The target was an ABM domain-containing protein.

Target sequence: MTEVLEITTLQLAGGLTAADFIDANTDINAYLRRQPGFRWRRIVQREDRTILDIVAYDDLARARAGAAGITGEMGDSPVHDTIDHSTVDWQMTTVLQHVEGPRR

Starting minibinder sequence: GELEELRNREYIVVVKDPSGKEIIAIFGIDATKEELERTYDRLAAELREEFPDNPLLEDVILKLRSATHVAIREIRKARERIAELEAQ

Structure prediction before any mutation:
């Protein structure tokens, strides 16, 4: 099995802040923790305010199942109102290398 | 005004197929959830028939499903706003 990252770029809906987006993701984070093969999520922001949402899974099948539930089980999540959907772009990507930093 | 704009708004479901060609479906305010779901089912079936072993197929179908969900949600919100305005 090869780790897969779903990498999404998006702009927020007009007038909303990154904090609003993070707050709206509370139910999505709970959903993700229940998904088989979910590993981690990092939500980051570029200097131009573009959001990159990165979700890691055990493999491609798990990533696809996790993504499908965002509009299925989680179809009424408030997160959907925080996103300018015309700006969403995402790709499933295969991790070729992972290098772990030293333990503290 | 706002009521006329909402009633005339178009809702577009668009996805690029694995060859890069855009597939587009357009709906008005009166489109039902069932109509959008039937359109999704038809387009997904057509994509599976045309690209049966393509490694990008399932990602395209996921994007199509997401675009369909967005349209359904936006039509619902617009109908709720219309009802609110008509009650004023």
């Amino acid at each position: 099995m090869t780790e897969v990252l779903e990498i999404t770029t998006l702009q927020l809906a007009g007038g909303l802040t990154a904090a609003d987006f993070i707050d709206a993701n509370t139910d999505i984070n709970a959903y993700l923790r229940r998904q088989p093969g979910f590993r981690w999520r990092r939500i980051v922001q570029r200097e131009d305010r573009t959001i990159l949402d990165i979700v890691a899974y055990d493999d491609l099948a798990r990533a696809r199942a996790g993504a499908a539930g965002i509009t299925g089980e989680m179809g009424d999540s408030p997160v959907h109102d925080t996103i300018d959907h015309s700006t969403v772009d995402w790709q499933m990507t295969t991790v070729l290398q992972h290098v772990e930093g030293p333990r503290r | 005004g706002e009521l006329e704009e909402l009633r005339n708004r178009e809702y577009i479901v668009v996805v690029k197929d694995p060859s890069g060609k855009e597939i587009i479906a357009i709906f008005g305010i009166d489109a039902t959830k069932e109509e959008l779901e039937r359109t999704y089912d038809r387009l997904a079936a057509e994509l599976r028939e045309e690209f049966p072993d393509n490694p990008l197929l399932e990602d395209v179908i996921l994007k199509l499903r997401s675009a369909t969900h967005v349209a359904i949600r936006e039509i619902r919100k617009a109908r709720e706003r219309i009802a609110e305005l008509e009650a004023q």

All structures and binding changes described here were predicted computationally, and none was measured.

## Variant 1: position 69

The binder replacement His69→Phe ranked better than the starting design and became the incumbent. From binder helix 3, histidine had rested against target Thr71, Gly75 and His80 and hydrogen-bonded to the Gly75 backbone. Phenylalanine kept those neighbours without the hydrogen bond, and a salt bridge from binder Arg76 to target Asp76 also disappeared. A gain despite these losses suggested that this patch suited a nonpolar ring.

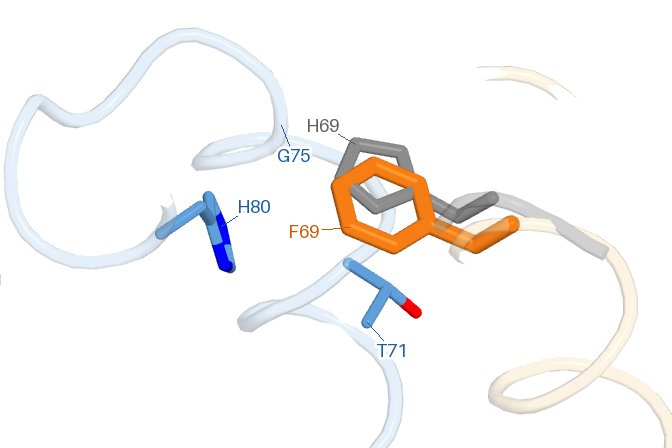
His69→Phe, with the old side chain in gray, the new one in orange, and target Thr71, Gly75 and His80 in blue. In every panel, a dashed line is a polar contact in that particular model; only those that persist from model to model count as bonds in the text.

## Variant 2: positions 55, 62 and 69

With Pro55→Val, Leu62→Tyr and Phe69→Met, predicted affinity fell sharply. Leu62 had lain against target Arg64, Ala68 and Trp90, whereas the bulkier tyrosine met Ala67, Thr71 and Trp90. Methionine lost target Gly75, and loop position 55 lost its backbone hydrogen bond to target Arg64. Binder Lys63 also stopped bonding to the target Trp90 backbone. No single replacement could be blamed, and none was kept.

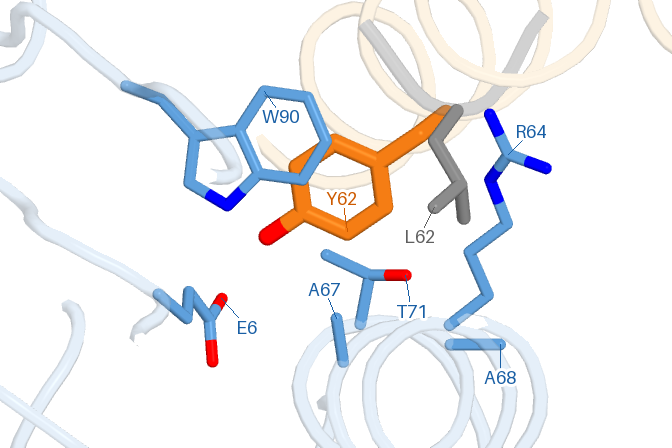
Leu62→Tyr among target residues including Arg64, Ala67, Ala68, Thr71 and Trp90.

## Variant 3: positions 59 and 73

Asp59→Ala with Arg73→Lys scored far below the incumbent and was discarded. Alanine gave up a salt bridge to target Arg64 and contact with target Met92. Lysine preserved the positive charge, but traded arginine's packing against target His80 and salt bridge to target Asp81 for a hydrogen bond to the target Gly75 backbone. Either set of losses could have mattered.

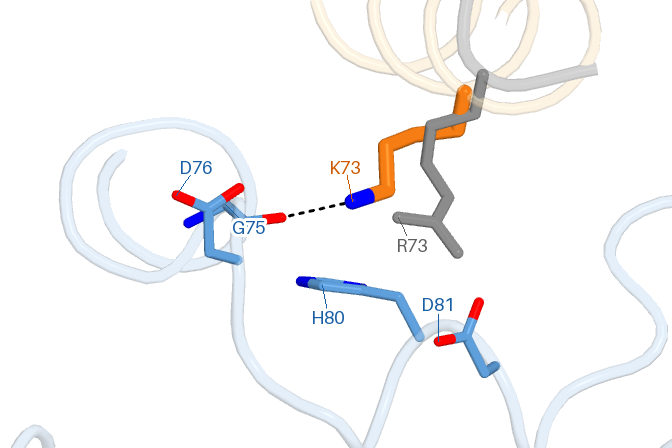
Arg73→Lys with target Gly75, Asp76, His80 and Asp81.

## Variant 4: position 65

Arg65→Gln ranked about level with the incumbent. Arginine had only grazed target Ala68, Thr71 and Gly72, while the shorter, neutral glutamine formed a hydrogen bond to Thr71. That bond apparently added little, perhaps because polar groups must give up bonds to water in order to pair. The binder retained Arg65.

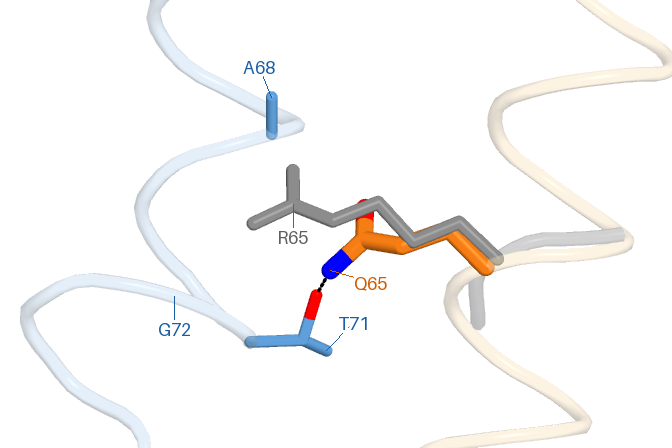
Arg65→Gln beside target Ala68, Thr71 and Gly72.

## Variant 5: positions 58 and 77

Glu58→Arg and Lys77→Ser were together predicted to weaken binding greatly, so the incumbent stood. Glu58 had leaned against target Arg64, and Lys77 had brushed target Asp81. The variant could not be placed reliably on the target, leaving its contacts unknown. Repulsion between the new arginine and target Arg64 was a plausible but unconfirmed cause.

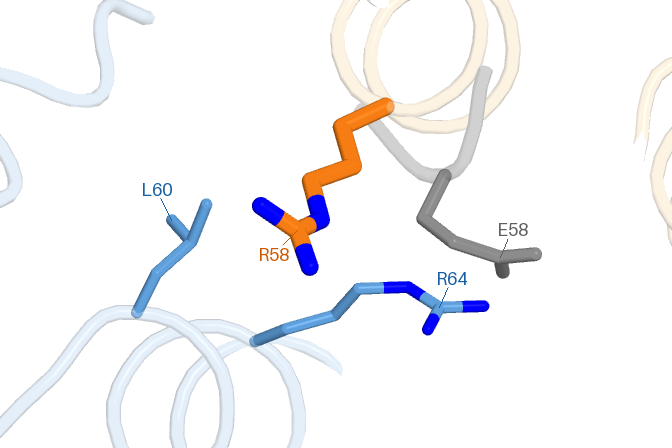
Glu58→Arg with target Leu60 and Arg64.

## Variant 6: positions 59, 62 and 69

The combination of Asp59→Asn, Leu62→Glu and Phe69→Ser ranked far worse and was dropped. No dependable binding geometry emerged, so only the old contacts offered clues. The replacements removed the charge paired with target Arg64, put a carboxylate where leucine had met target Ala68 and Trp90, and took away the ring covering target Gly75. Losing so much nonpolar surface probably contributed.

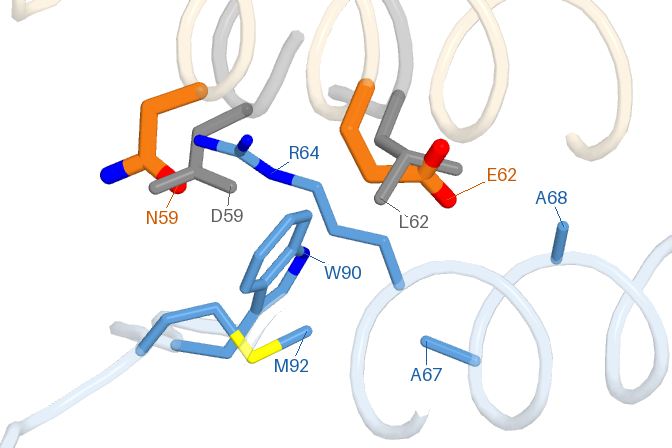
Leu62→Glu and Asp59→Asn with target Arg64, Ala67, Ala68, Trp90 and Met92.

## Variant 7: positions 14 and 66

Val14→Gln with Ser66→Tyr scored above the incumbent, and both replacements were carried forward. Serine had scarcely reached target Thr71. Tyrosine extended from helix 3 to lie against target His85 and Val88 and hydrogen-bond to His85, while binder Arg65 gained a hydrogen bond to target Thr71. Position 14, in binder strand 1, had no consistent target contact before or after. Tyrosine was therefore the likelier contributor, although it was not tested alone.

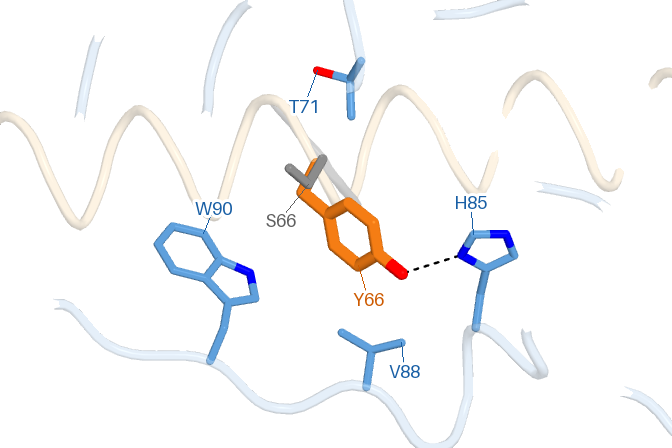
Ser66→Tyr with target Thr71, His85, Val88 and Trp90.

## Variant 8: positions 59, 66 and 73

After Asp59→Ser, Tyr66→Leu and Arg73→Tyr, predicted affinity fell steeply, and the set was rejected. Leucine met target Trp90 but abandoned His85 and Val88. Serine reduced the salt bridge with target Arg64 to a hydrogen bond, and binder Lys63 lost its bond to the target backbone.

The new Tyr73 touched target His80, Asp81 and His85, with a hydrogen bond replacing the salt bridge to Asp81. Binder Arg76 and Lys77 gained salt bridges to target Asp76 and Asp81, respectively. These additions evidently did not offset the losses.

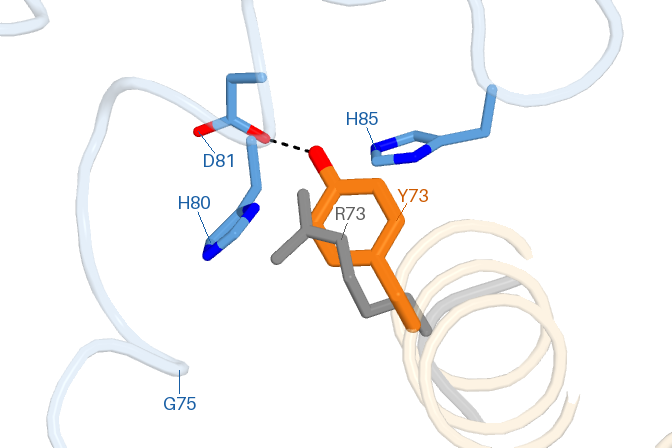
Arg73→Tyr with target Gly75, His80, Asp81 and His85.

## Variant 9: positions 55 and 73

Pro55→Val plus Arg73→Pro ranked far worse, leaving the incumbent unchanged. Position 55 gained a backbone hydrogen bond to target Arg64, but position 73 lost both its packing against target His80 and its salt bridge to target Asp81. Proline also lacks the amide hydrogen that a helix uses for internal bonding, so it may have disturbed binder helix 3.

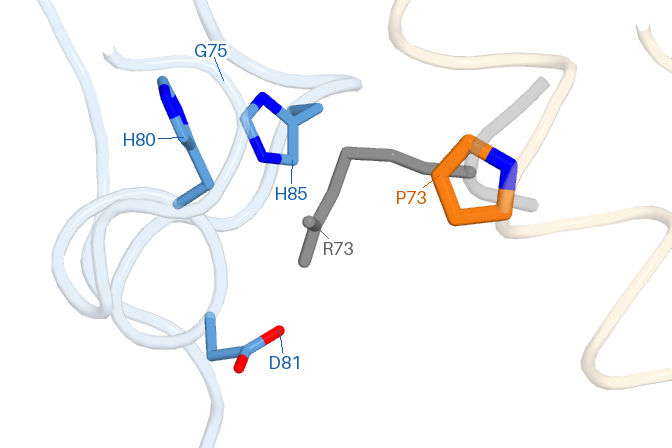
Arg73→Pro with target Gly75, His80, Asp81 and His85.

## Variant 10: positions 25, 63 and 73

With Ala25→Ser, Lys63→Arg and Arg73→His, predicted affinity rose, and this variant became the incumbent. Histidine stayed against target His80, added a hydrogen bond to its backbone, and held target Asp81 by a hydrogen bond instead of a salt bridge. Arg63 reproduced lysine's packing and backbone bond at target Trp90. Position 25, in binder strand 2, had no lasting target contact with either side chain.

Elsewhere, binder Leu62 gained contact with target Ala67, and binder Tyr66 with target Thr71. Binder Asp59 lost its salt bridge to target Arg64, and binder Arg65 its hydrogen bond to target Thr71. The compact histidine may have let the helix settle more snugly, but the three effects were not separated.

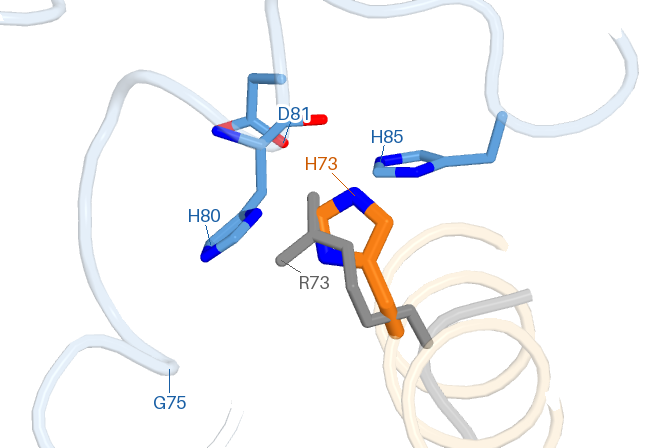
Arg73→His with target Gly75, His80, Asp81 and His85.

## Variant 11: positions 69 and 76

Phe69→Leu with Arg76→Tyr scored far below the incumbent and was set aside. Leucine still reached target Thr71, Gly75 and His80, and position 76 lost only a glancing contact with target Asp81, so the local contacts explained little. However, binder Arg65 lost a hydrogen bond to the target Ala68 backbone, and binder Tyr66 left target Trp90, hinting that the helix sat differently.

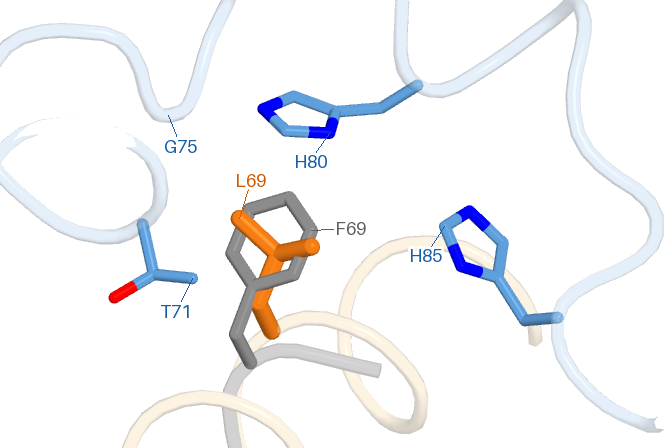
Phe69→Leu with target Thr71, Gly75, His80 and His85.

## Variant 12: positions 55 and 69

Pairing Pro55→Trp with Phe69→Gln was predicted to weaken binding substantially, and neither was kept. Tryptophan, like proline, merely skimmed target Arg64. Glutamine retained target Thr71 but lost Gly75 and His80. The likelier cause was that a flexible, polar side chain covered this patch less well than the flat ring.

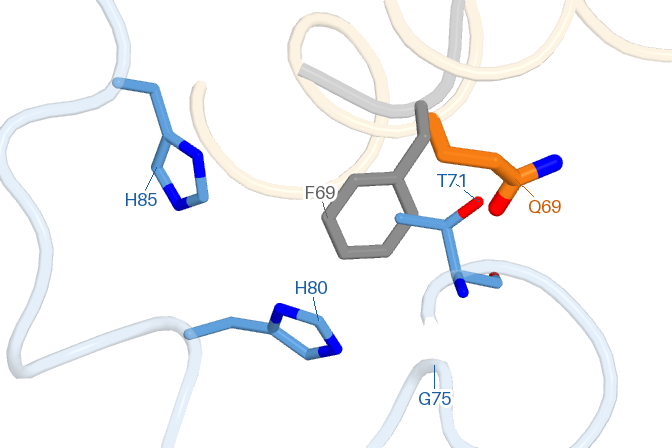
Phe69→Gln with target Thr71, Gly75, His80 and His85.

## Variant 13: positions 66, 69 and 76

Tyr66→Phe, Phe69→Val and Arg76→Ala together ranked far worse, so the incumbent remained. The modelled complex was too uncertain to supply new contacts. Phenylalanine lacked the hydroxyl that had presumably bonded to target His85. Valine, small and poorly suited to helices, probably could not span target Thr71, Gly75 and His80. Binder Arg76 had made only marginal contact and seemed the least likely cause.

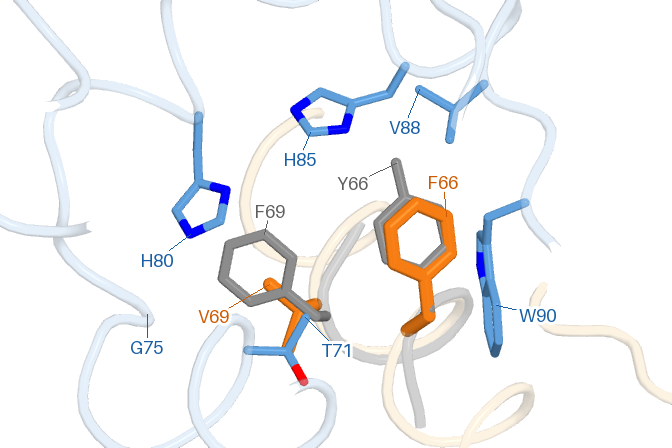
Tyr66→Phe and Phe69→Val with target Thr71, Gly75, His80, His85, Val88 and Trp90.

## Variant 14: positions 59 and 69

Asp59→Ser and Phe69→Met produced a large fall in predicted affinity and were not retained. Position 59 touched the target only lightly before and after, while methionine again failed to cover target Gly75. Binder Arg65 exchanged its bond to the target Ala68 backbone for contact with target Thr71, and binder Tyr66 lost target Trp90. A new salt bridge from binder Lys33 to target Asp76 and packing between binder His73 and target Asp81 did not compensate. The missing ring seemed the main suspect.

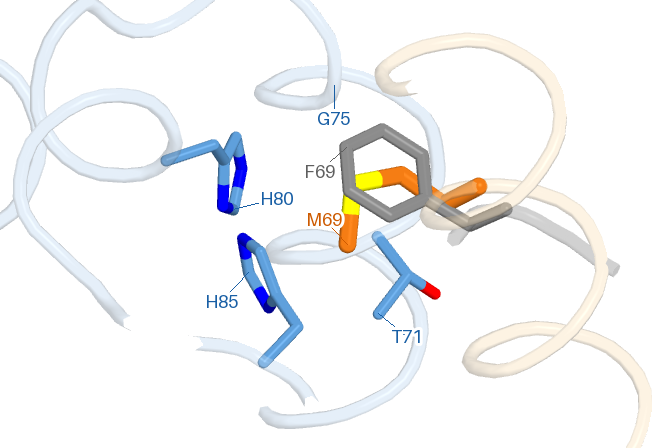
Phe69→Met with target Thr71, Gly75, His80 and His85.

## Variant 15: position 76

Arg76→His left predicted affinity essentially unchanged and was not adopted. Arginine had made faint contact with target Asp81, and histidine found no regular partner. This tolerance suggested that position 76 was peripheral, and that the large falls in variants 11 and 13 owed more to their other replacements.

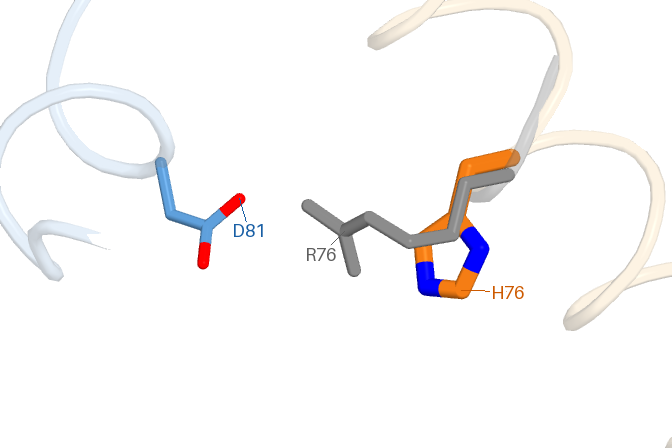
Arg76→His with target Asp81.

## Variant 16: positions 59 and 69

The variant carrying Asp59→Trp and Phe69→Gln scored far below the incumbent and was discarded. Its position on the target was too doubtful to interpret. Glutamine may again have left target Gly75 and His80 uncovered, and the bulky tryptophan may have crowded target Arg64 and Trp90, which aspartate had only brushed.

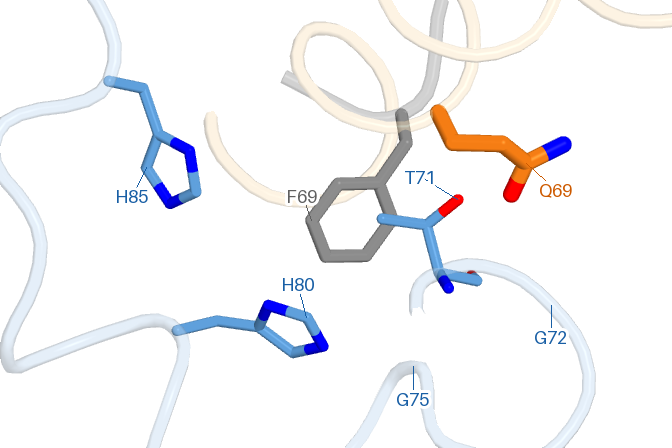
Phe69→Gln with target Thr71, Gly72, Gly75, His80 and His85.

## Variant 17: positions 62, 66 and 70

Leu62→Arg, Tyr66→Val and Val70→Ala were jointly predicted to weaken binding greatly, and none was carried forward. Arginine formed a salt bridge with target Glu6 but gave up leucine's contacts with target Arg64, Ala67 and Ala68. Valine at 66 lost target Thr71, His85 and Val88. Both new residues still touched target Trp90, and Ala70 still reached target His85. Binder Arg63 lost its bond to the target backbone, although binder Arg65 gained a hydrogen bond to target Thr71. The new polar links appeared a poor exchange for broad packing.

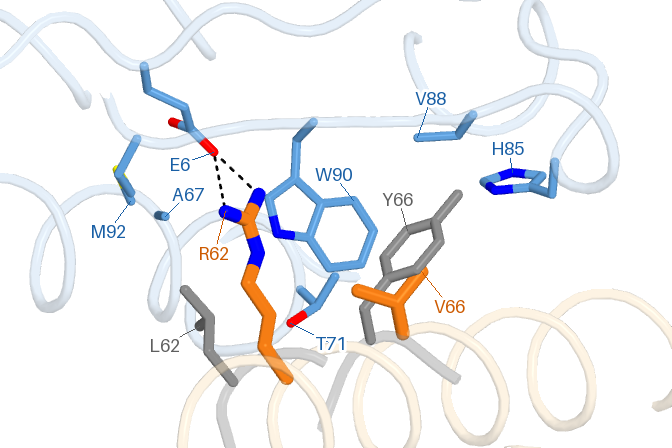
Leu62→Arg and Tyr66→Val among target residues including Glu6, Ala67, Thr71, His85, Val88 and Trp90.

## Variant 18: positions 63 and 69

Arg63→Leu with Phe69→Gln ranked far worse and did not displace the incumbent. Leucine stayed against target Trp90, but its side chain could not hydrogen-bond to that residue's backbone. Glutamine again reached only target Thr71. Binder Tyr66 lost target Trp90, while binder Asp59 regained its salt bridge to target Arg64. Either replacement could have driven the fall.

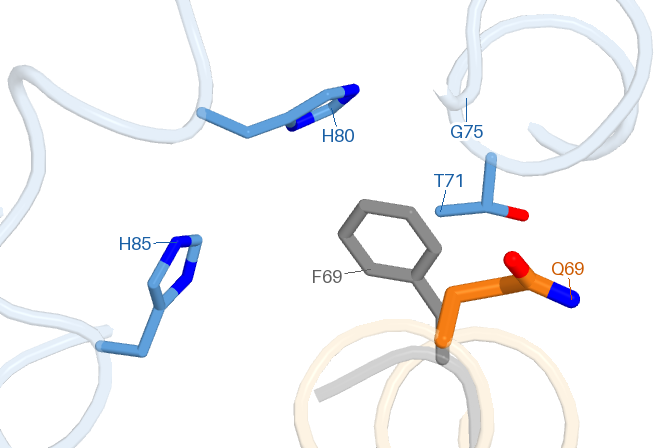
Phe69→Gln beside target Thr71, Gly75, His80 and His85.

## The resulting design

Variant 10 was the best overall. It carried Val14→Gln, Ala25→Ser, Lys63→Arg, Ser66→Tyr, His69→Phe and Arg73→His, ranked far better than the starting design, and had a confidently predicted interface.

Final minibinder sequence: GELEELRNREYIVQVKDPSGKEIISIFGIDATKEELERTYDRLAAELREEFPDNPLLEDVILRLRYATFVAIHEIRKARERIAELEAQ

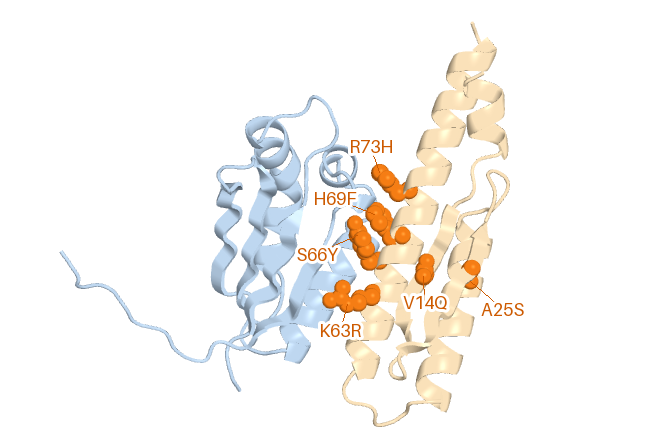
The whole final complex, with the target in pale blue, the binder in pale orange, and side chains that differ from the start as orange spheres.

## What the predictions favored

Binder helix 3 carried the interface, and the predictions favored a nonpolar and aromatic strip along it. Leucine at 62 fitted against target Arg64, Ala67, Ala68 and Trp90. Tyrosine at 66 offered a ring to target Thr71, Val88 and Trp90 and a hydrogen bond to target His85, which binder Val70 also touched. Phenylalanine at 69 covered target Thr71, Gly75 and His80, and was the only improvement shown in isolation.

Around this strip, the favored side chains donated hydrogen bonds to the target backbone: lysine or arginine at 63 to target Trp90, and histidine at 73 to target His80, with another bond to target Asp81. Binder Glu58 lay against target Arg64. Binder Arg65 bonded to the target Ala68 backbone, though glutamine had been tolerated there earlier, as histidine later was at 76.

The predictions argued against non-aromatic residues at 66 or 69, charged or bulkier residues at 62, a positive charge at 58, loss of the donor at 63, and proline within the helix. Each of these cautions was inferred from combined replacements. Added salt bridges never rescued a variant that had lost packing along the central strip.